Designing a minibinder against a Terrisporobacter PdaC domain-containing protein

The surface this binder covers is mostly helical, with nonpolar side chains lying among polar and charged ones. It belongs to the deacetylase PdaC domain-containing protein of Terrisporobacter, and the sequence shown may be just one domain of it.

Target: MKKLISLTLCFLLFFTNISYAQTTNISTSIKDLEIVRDKISLMVKEISGDKHIDISKFKEEVKCCESILATRANQLSKDYSNESNIELKAAYSSLLYVSSLYALSLNSIMVYMHNNSKSQYFIDICTTYRDGTLALDEIKLNF

Starting binder, 94 residues: MAELIIRDPREVIAAGLAIPIFEIEVGNRIIYVFWFRYGDPSLPPDDENVPHKVRIIVKEDKDDPDSAYIVANKKFKSLDEVKEFIKKNLKELL

Structure prediction before any mutation:
Amino acid sequence: MKKLISLTLCFLLFFTNISYAQTTNISTSIKDLEIVRDKISLMVKEISGDKHIDISKFKEEVKCCESILATRANQLSKDYSNESNIELKAAYSSLLYVSSLYALSLNSIMVYMHNNSKSQYFIDICTTYRDGTLALDEIKLNF
Amino acid sequence: MAELIIRDPREVIAAGLAIPIFEIEVGNRIIYVFWFRYGDPSLPPDDENVPHKVRIIVKEDKDDPDSAYIVANKKFKSLDEVKEFIKKNLKELL
């Protein structure tokens, strides 16, 4: 009797944790991408300003954002591979797409900082940021 | 050349972009207008305490990334100044 009730409780907790973990992973991914979005926006505003730019400070901020994206991309790739529900699988791939666009924006920041006479690099920073943000907002409307 | 219509920046800001970007293709040329607002993007565009900056880049050949250059990079205190600056520069560039 005690062992059967204990196994039933563990089974129920297991199902609850799985469902909660899947919802948490999407929510956590959105929150982490929003952190990167906001940091890119601030870096672009500083790059467009008149002040002297401290490359080592920007390099540190970019590395912080890249670490967030790497963690999210790794988790999202695992979730995508293990997911059988078509709608959730599409959500994971859409979040990976956003992560890739923000990674491109961050790389363009670093390239622009080393050669700020190339205005195309500034265009690349801003347009990948825009496309990533629009894609993230689309995902948020569905989740 | 067709009449240029400048969309209300509030419509673009309401779409959640912290940095509104306008792209205007004229033949082989692309005009990029970057509008920077410092602070919370949910604030009204005409909030008197929200400074603005506009950067305008012209790409003379859409297929040549080296053809892009800055034509304007200026600060403003008000939305009305931003609108007039953008209209004036686009009129001259088109």

On the target, the site takes in a stretch from D38 to D50 and another around F122, I123, C126 and R130. The binder meets it with strands and loops. All structures and binding effects here are computed predictions, not experimental findings. Each variant is made from, and compared with, the best design so far, called the working design.

Variant 1. Is binding to the target worse or better with the binder replacements Y32M, Y38Q and N73H? Prediction: Far worse. Methionine still meets target I123, glutamine trades packing against target K45 for a hydrogen bond to its backbone, and histidine bonds to the backbone of target S48. Binder L17 loses target R130 and T133, and binder F36 loses target F122. The lost packing may outweigh the new bonds, but no single replacement can be blamed.

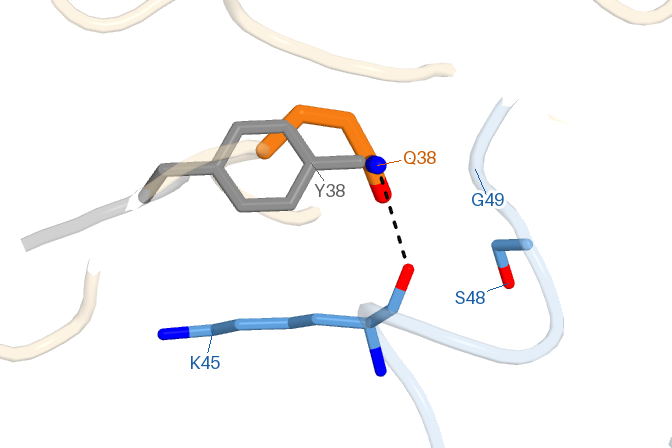
Y38Q beside target K45, S48 and G49, with the old side chain gray, the new one orange and target residues blue. Here and below, any dashes link polar atoms that lie close in one sampled model; some don't hold up in repeat predictions, and the text doesn't count them.

Variant 2. Does A18G weaken or strengthen the binder's grip? Prediction: It strengthens it, and A18G enters the working design. This loop alanine only grazes target S41, K45 and Y129, and glycine grazes Y129 alone. The contacts do not explain the gain, though glycine's freer backbone may let the loop settle more comfortably.

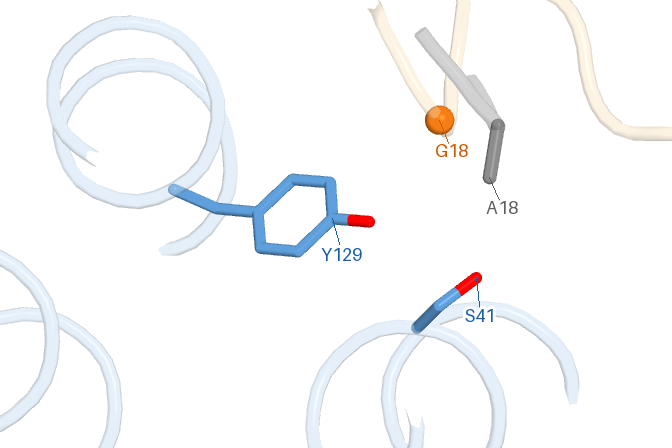
A18G with target S41 and Y129.

Variant 3. Is it true, as a colleague thinks, that the variant with I21Y, R55H and Y69N binds more poorly than the working design? Prediction: Yes, far more poorly. Tyrosine at 21 gains a hydrogen bond to target R130 but gives up isoleucine's contact with target C126. Histidine, like arginine, rests against target F122, and position 69 stays marginal. Losing nonpolar contact or arginine's reach could be costly, but the effects are not separated.

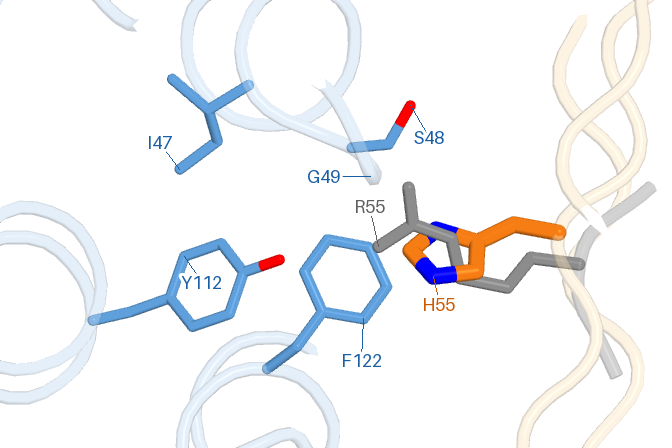
R55H with target S48, Y112 and F122.

Variant 4. Should one worry that A68V might wreck binding? Prediction: Yes, binding worsens greatly. Alanine on the fourth strand sits against target S119, while valine also reaches Q120 and I123. Meanwhile binder R37 and Y38 lose hydrogen bonds to target K45 and S48, respectively. The branched side chain may wedge the surfaces apart, adding contact locally at a cost elsewhere.

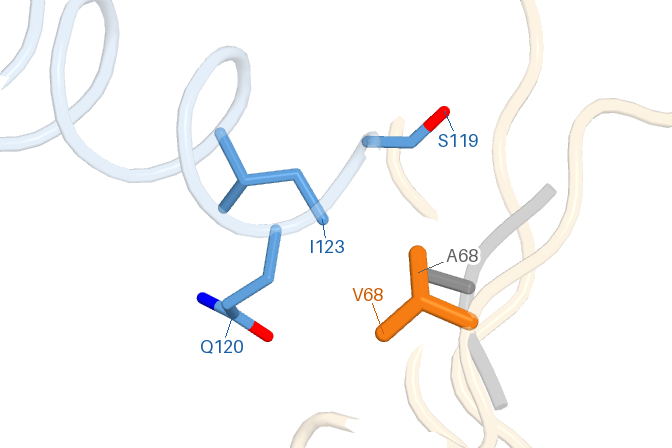
A68V with target S119, Q120 and I123.

Variant 5. In which direction, if any, does G16M move binding? Prediction: Downward. The loop glycine brushes target T133 and D137, whereas methionine finds no lasting partner. Some packing appears nearby, but binder I19 loses target V44, and binder I21 loses target C126 and R130. A side chain here probably rearranges the loop and disturbs the adjoining strand.

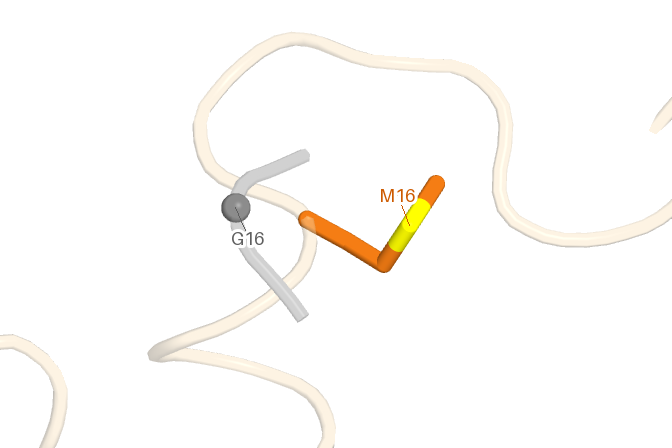
G16M, with the old binder laid onto the new pose and no target residue close enough to draw.

Variant 6. Is binding worse or better with I70V? Prediction: Worse. Both side chains only skim target S119, so the contacts offer no explanation. Removing a methyl group might loosen the binder's own packing around the fourth strand.

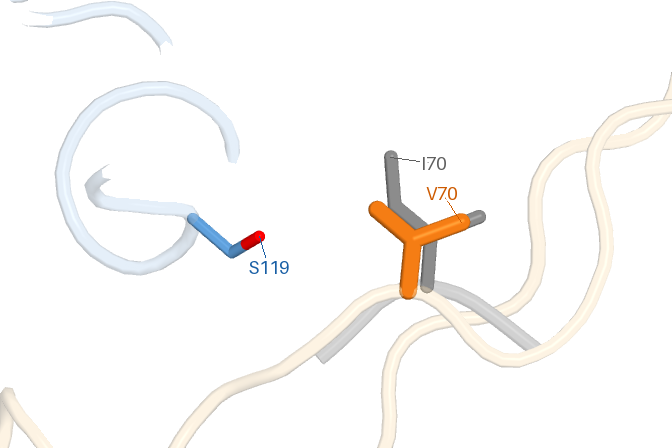
I70V with target S119.

Variant 7. Would I57L weaken or strengthen the hold on the target? Prediction: It weakens it greatly. Isoleucine on the third strand lies against target S119 and I123, while leucine keeps S119 and exchanges I123 for F122. The two are equal in size and similarly nonpolar, so shape is the likely issue. Isoleucine branches next to the backbone, which suits a strand and may fit this patch better.

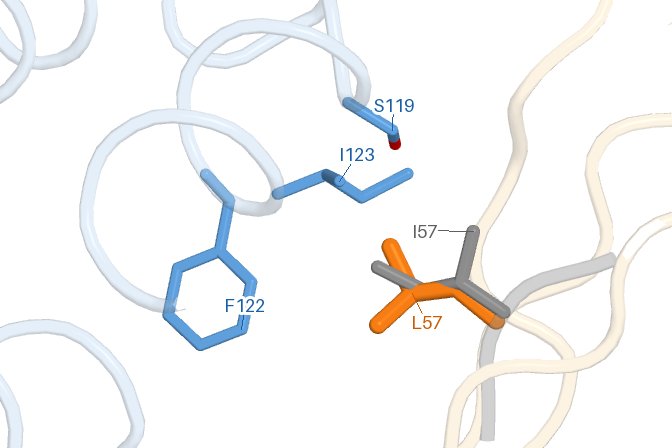
I57L with target S119, F122 and I123.

Variant 8. Is it true that N73H alone gives poorer binding than the working design? Prediction: Yes, binding is poorer. Asparagine hardly reaches target S48 and D50, and histidine forms a hydrogen bond to the S48 backbone. However, binder K53 loses its salt bridge to target D50, and binder F36 loses target V44. The new bond seems to be worth less than what it displaces.

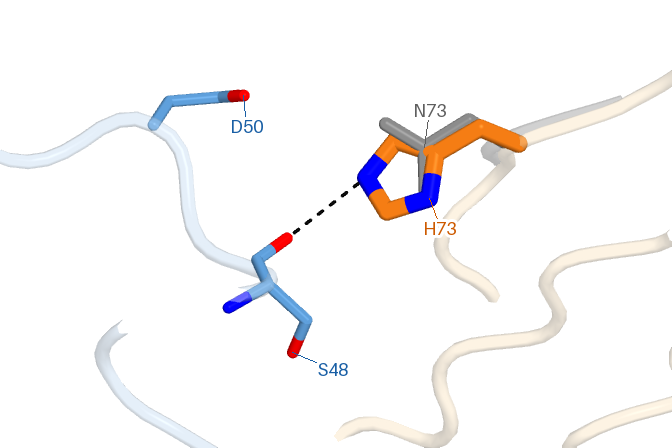
N73H with target S48 and D50.

Variant 9. Is there reason to fear that N73S harms binding? Prediction: Yes, binding worsens. Serine gives up even asparagine's faint contact with target S48 and D50. Since a larger and a smaller residue both fall short, asparagine may have the size and polarity that suit this edge of the site.

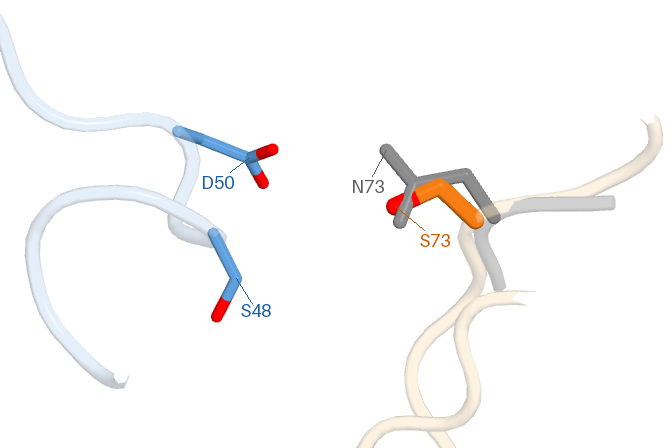
N73S with target S48 and D50.

Variant 10. Which way, if at all, does binding shift with R55M? Prediction: Sharply downward. Methionine preserves the contact with target F122, though binder K53 stops packing against target S48, as it also does in the variant containing R55H. Arginine's flat, charged tip can pair favorably with aromatic rings, so nonpolar contact alone may be insufficient here.

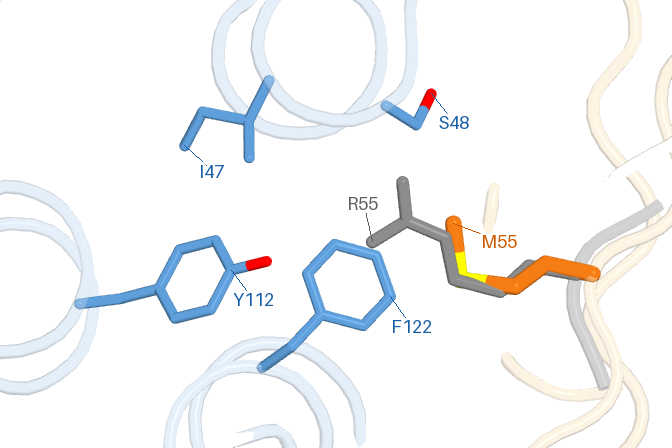
R55M with target S48, Y112 and F122.

Variant 11. Does Y32R make binding worse or better? Prediction: Far worse. Tyrosine on the second strand covers target I123. With arginine the binder cannot be placed reliably, so its new contacts are unknown. A flexible, charged side chain is plausibly a poor substitute for a ring against this nonpolar residue.

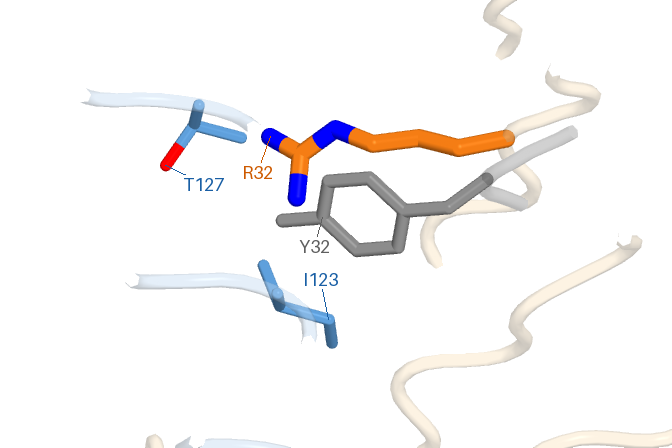
Y32R laid onto the earlier design's pose, with target I123 and T127.

Variant 12. Does A68S loosen or tighten the binder's grip? Prediction: It loosens it. Serine touches target S119 just as alanine does, so the contacts leave the loss unexplained. A hydroxyl may be costly to bury without a partner. Together with A68V, this suggests a preference for a side chain both small and nonpolar.

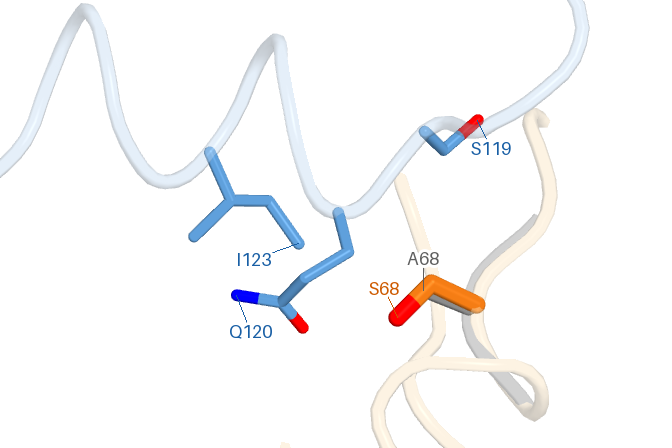
A68S with target S119, Q120 and I123.

Variant 13. A colleague expects poorer binding from P9L, P51T and K77S together; is that so? Prediction: No, binding is stronger, and all three join the working design. None of these positions holds steady contact with the target before or after. Binder I19 gains packing against target S41, while binder Y38 loses a hydrogen bond to target S48. A subtle adjustment of the fold is possible, but no one replacement can take the credit.

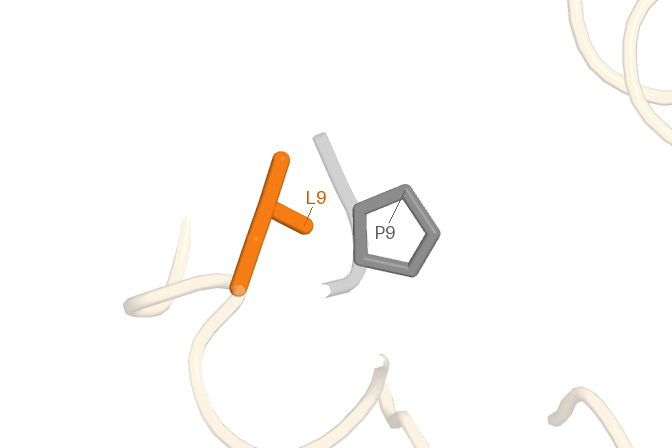
P9L, with the old binder laid onto the new pose and no target residue within drawing range.

Variant 14. Should one worry that F34V, K53S and A68Q might spoil binding? Prediction: Yes, binding worsens severely. Beforehand, binder F34 spans target F122, I123 and C126, binder K53 bonds to target S48 and D50, and binder A68 meets target S119. Afterward, no dependable arrangement of the complex emerges. Removing the ring, removing the charge and crowding position 68 could each contribute.

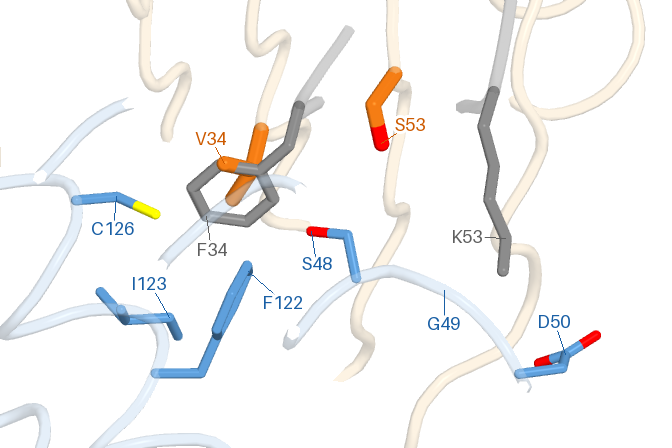
F34V and K53S with target S48, D50, F122, I123 and C126.

Variant 15. What is the direction of any change in binding with L17V, F34Y and Y38P? Prediction: Steeply downward. The binder shifts on the target. Position 17 loses its backbone hydrogen bond to target S41, position 34 loses target I123, and position 38 lets go of target K45. Binder K53 also loses its polar links. Proline often disrupts strands and tyrosine adds polarity at a nonpolar patch, but the cause is not isolated.

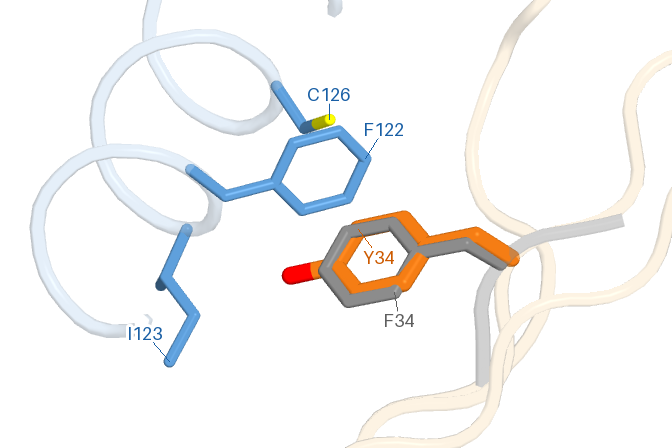
F34Y with target F122, I123 and C126.

Variant 16. Is binding worse or better with K83E? Prediction: Better, and K83E is carried forward. Neither lysine nor glutamate on the binder's second helix has a steady target partner, so direct contact does not explain the gain. Reversing the charge might help the fold or the long-range attraction between the proteins.

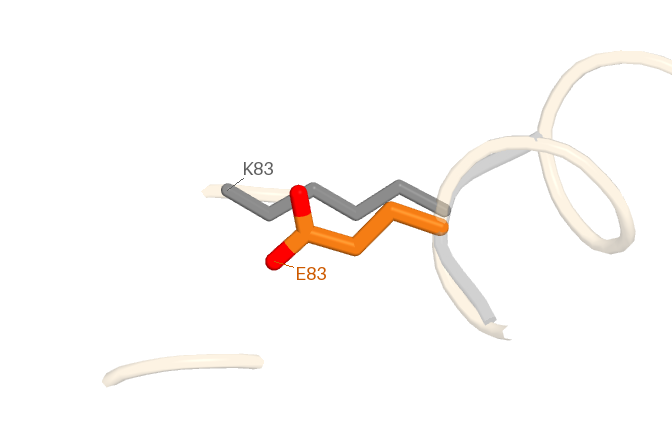
K83E, with no target residue near enough to draw.

Variant 17. Does D80E weaken or strengthen the grip? Prediction: Neither; it is essentially unchanged, and the working design keeps D80. This replacement on the second helix preserves the charge, and neither side chain engages the target. Binder K75 gains packing against target D50, without evident benefit.

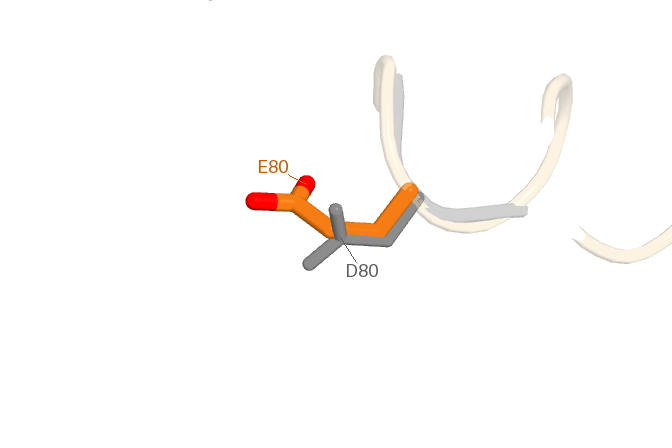
D80E, with no target residue near enough to draw.

Variant 18. Is it true that R7K, W35M and K53S together give poorer binding than the working design? Prediction: Yes, binding is poorer. Positions 7 and 35 have no steady target contact either way, while serine at 53 loses lysine's hydrogen bond to target S48 and salt bridge to target D50. Binder G16 and L17 also lose contacts, although binder F36, R37 and N73 gain some. K53S is a plausible cause, but it is never tried alone.

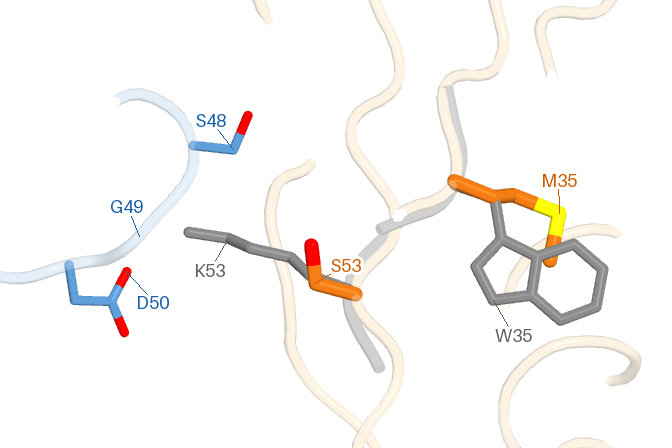
K53S and W35M with target S48, G49 and D50.

The best design overall is variant 16, which carries P9L, A18G, P51T, K77S and K83E. It is predicted to bind far better than the starting binder, and its interface is modelled with confidence.

Final binder: MAELIIRDLREVIAAGLGIPIFEIEVGNRIIYVFWFRYGDPSLPPDDENVTHKVRIIVKEDKDDPDSAYIVANKKFSSLDEVEEFIKKNLKELL

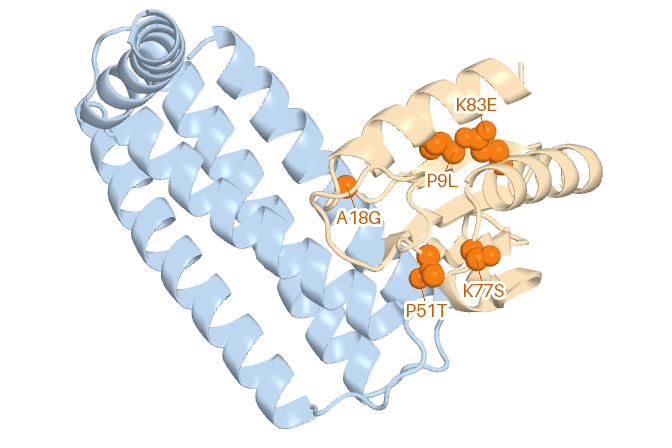
The final complex, with the target pale blue, the binder pale orange and side chains that differ from the start as orange spheres.

The predictions favor a binder that covers the target's nonpolar residues with rings and branched side chains. Binder Y32, F34 and I57 share target I123, with F34 also reaching target F122 and C126. Binder F36 and I19 cover target V44, and binder I21 meets target C126 and R130. Single replacements support tyrosine at 32, isoleucine at 57, arginine at 55 against target F122, and a small alanine at 68 against target S119.

Around this center, the favored design keeps complementary charges: binder K53 and K75 with target D50, binder E23 with target R130, and binder D66 with target K118. Its loop has glycines at 16 and 18 and makes backbone hydrogen bonds to target S41 and K45. The predictions argue against bulk or polarity at 68, methionine at 16 or 55, arginine at 32, histidine or serine at 73, and even the mild replacements I57L and I70V. They favor preserving the side chains that carry the interface and seeking gains at positions with little or no target contact.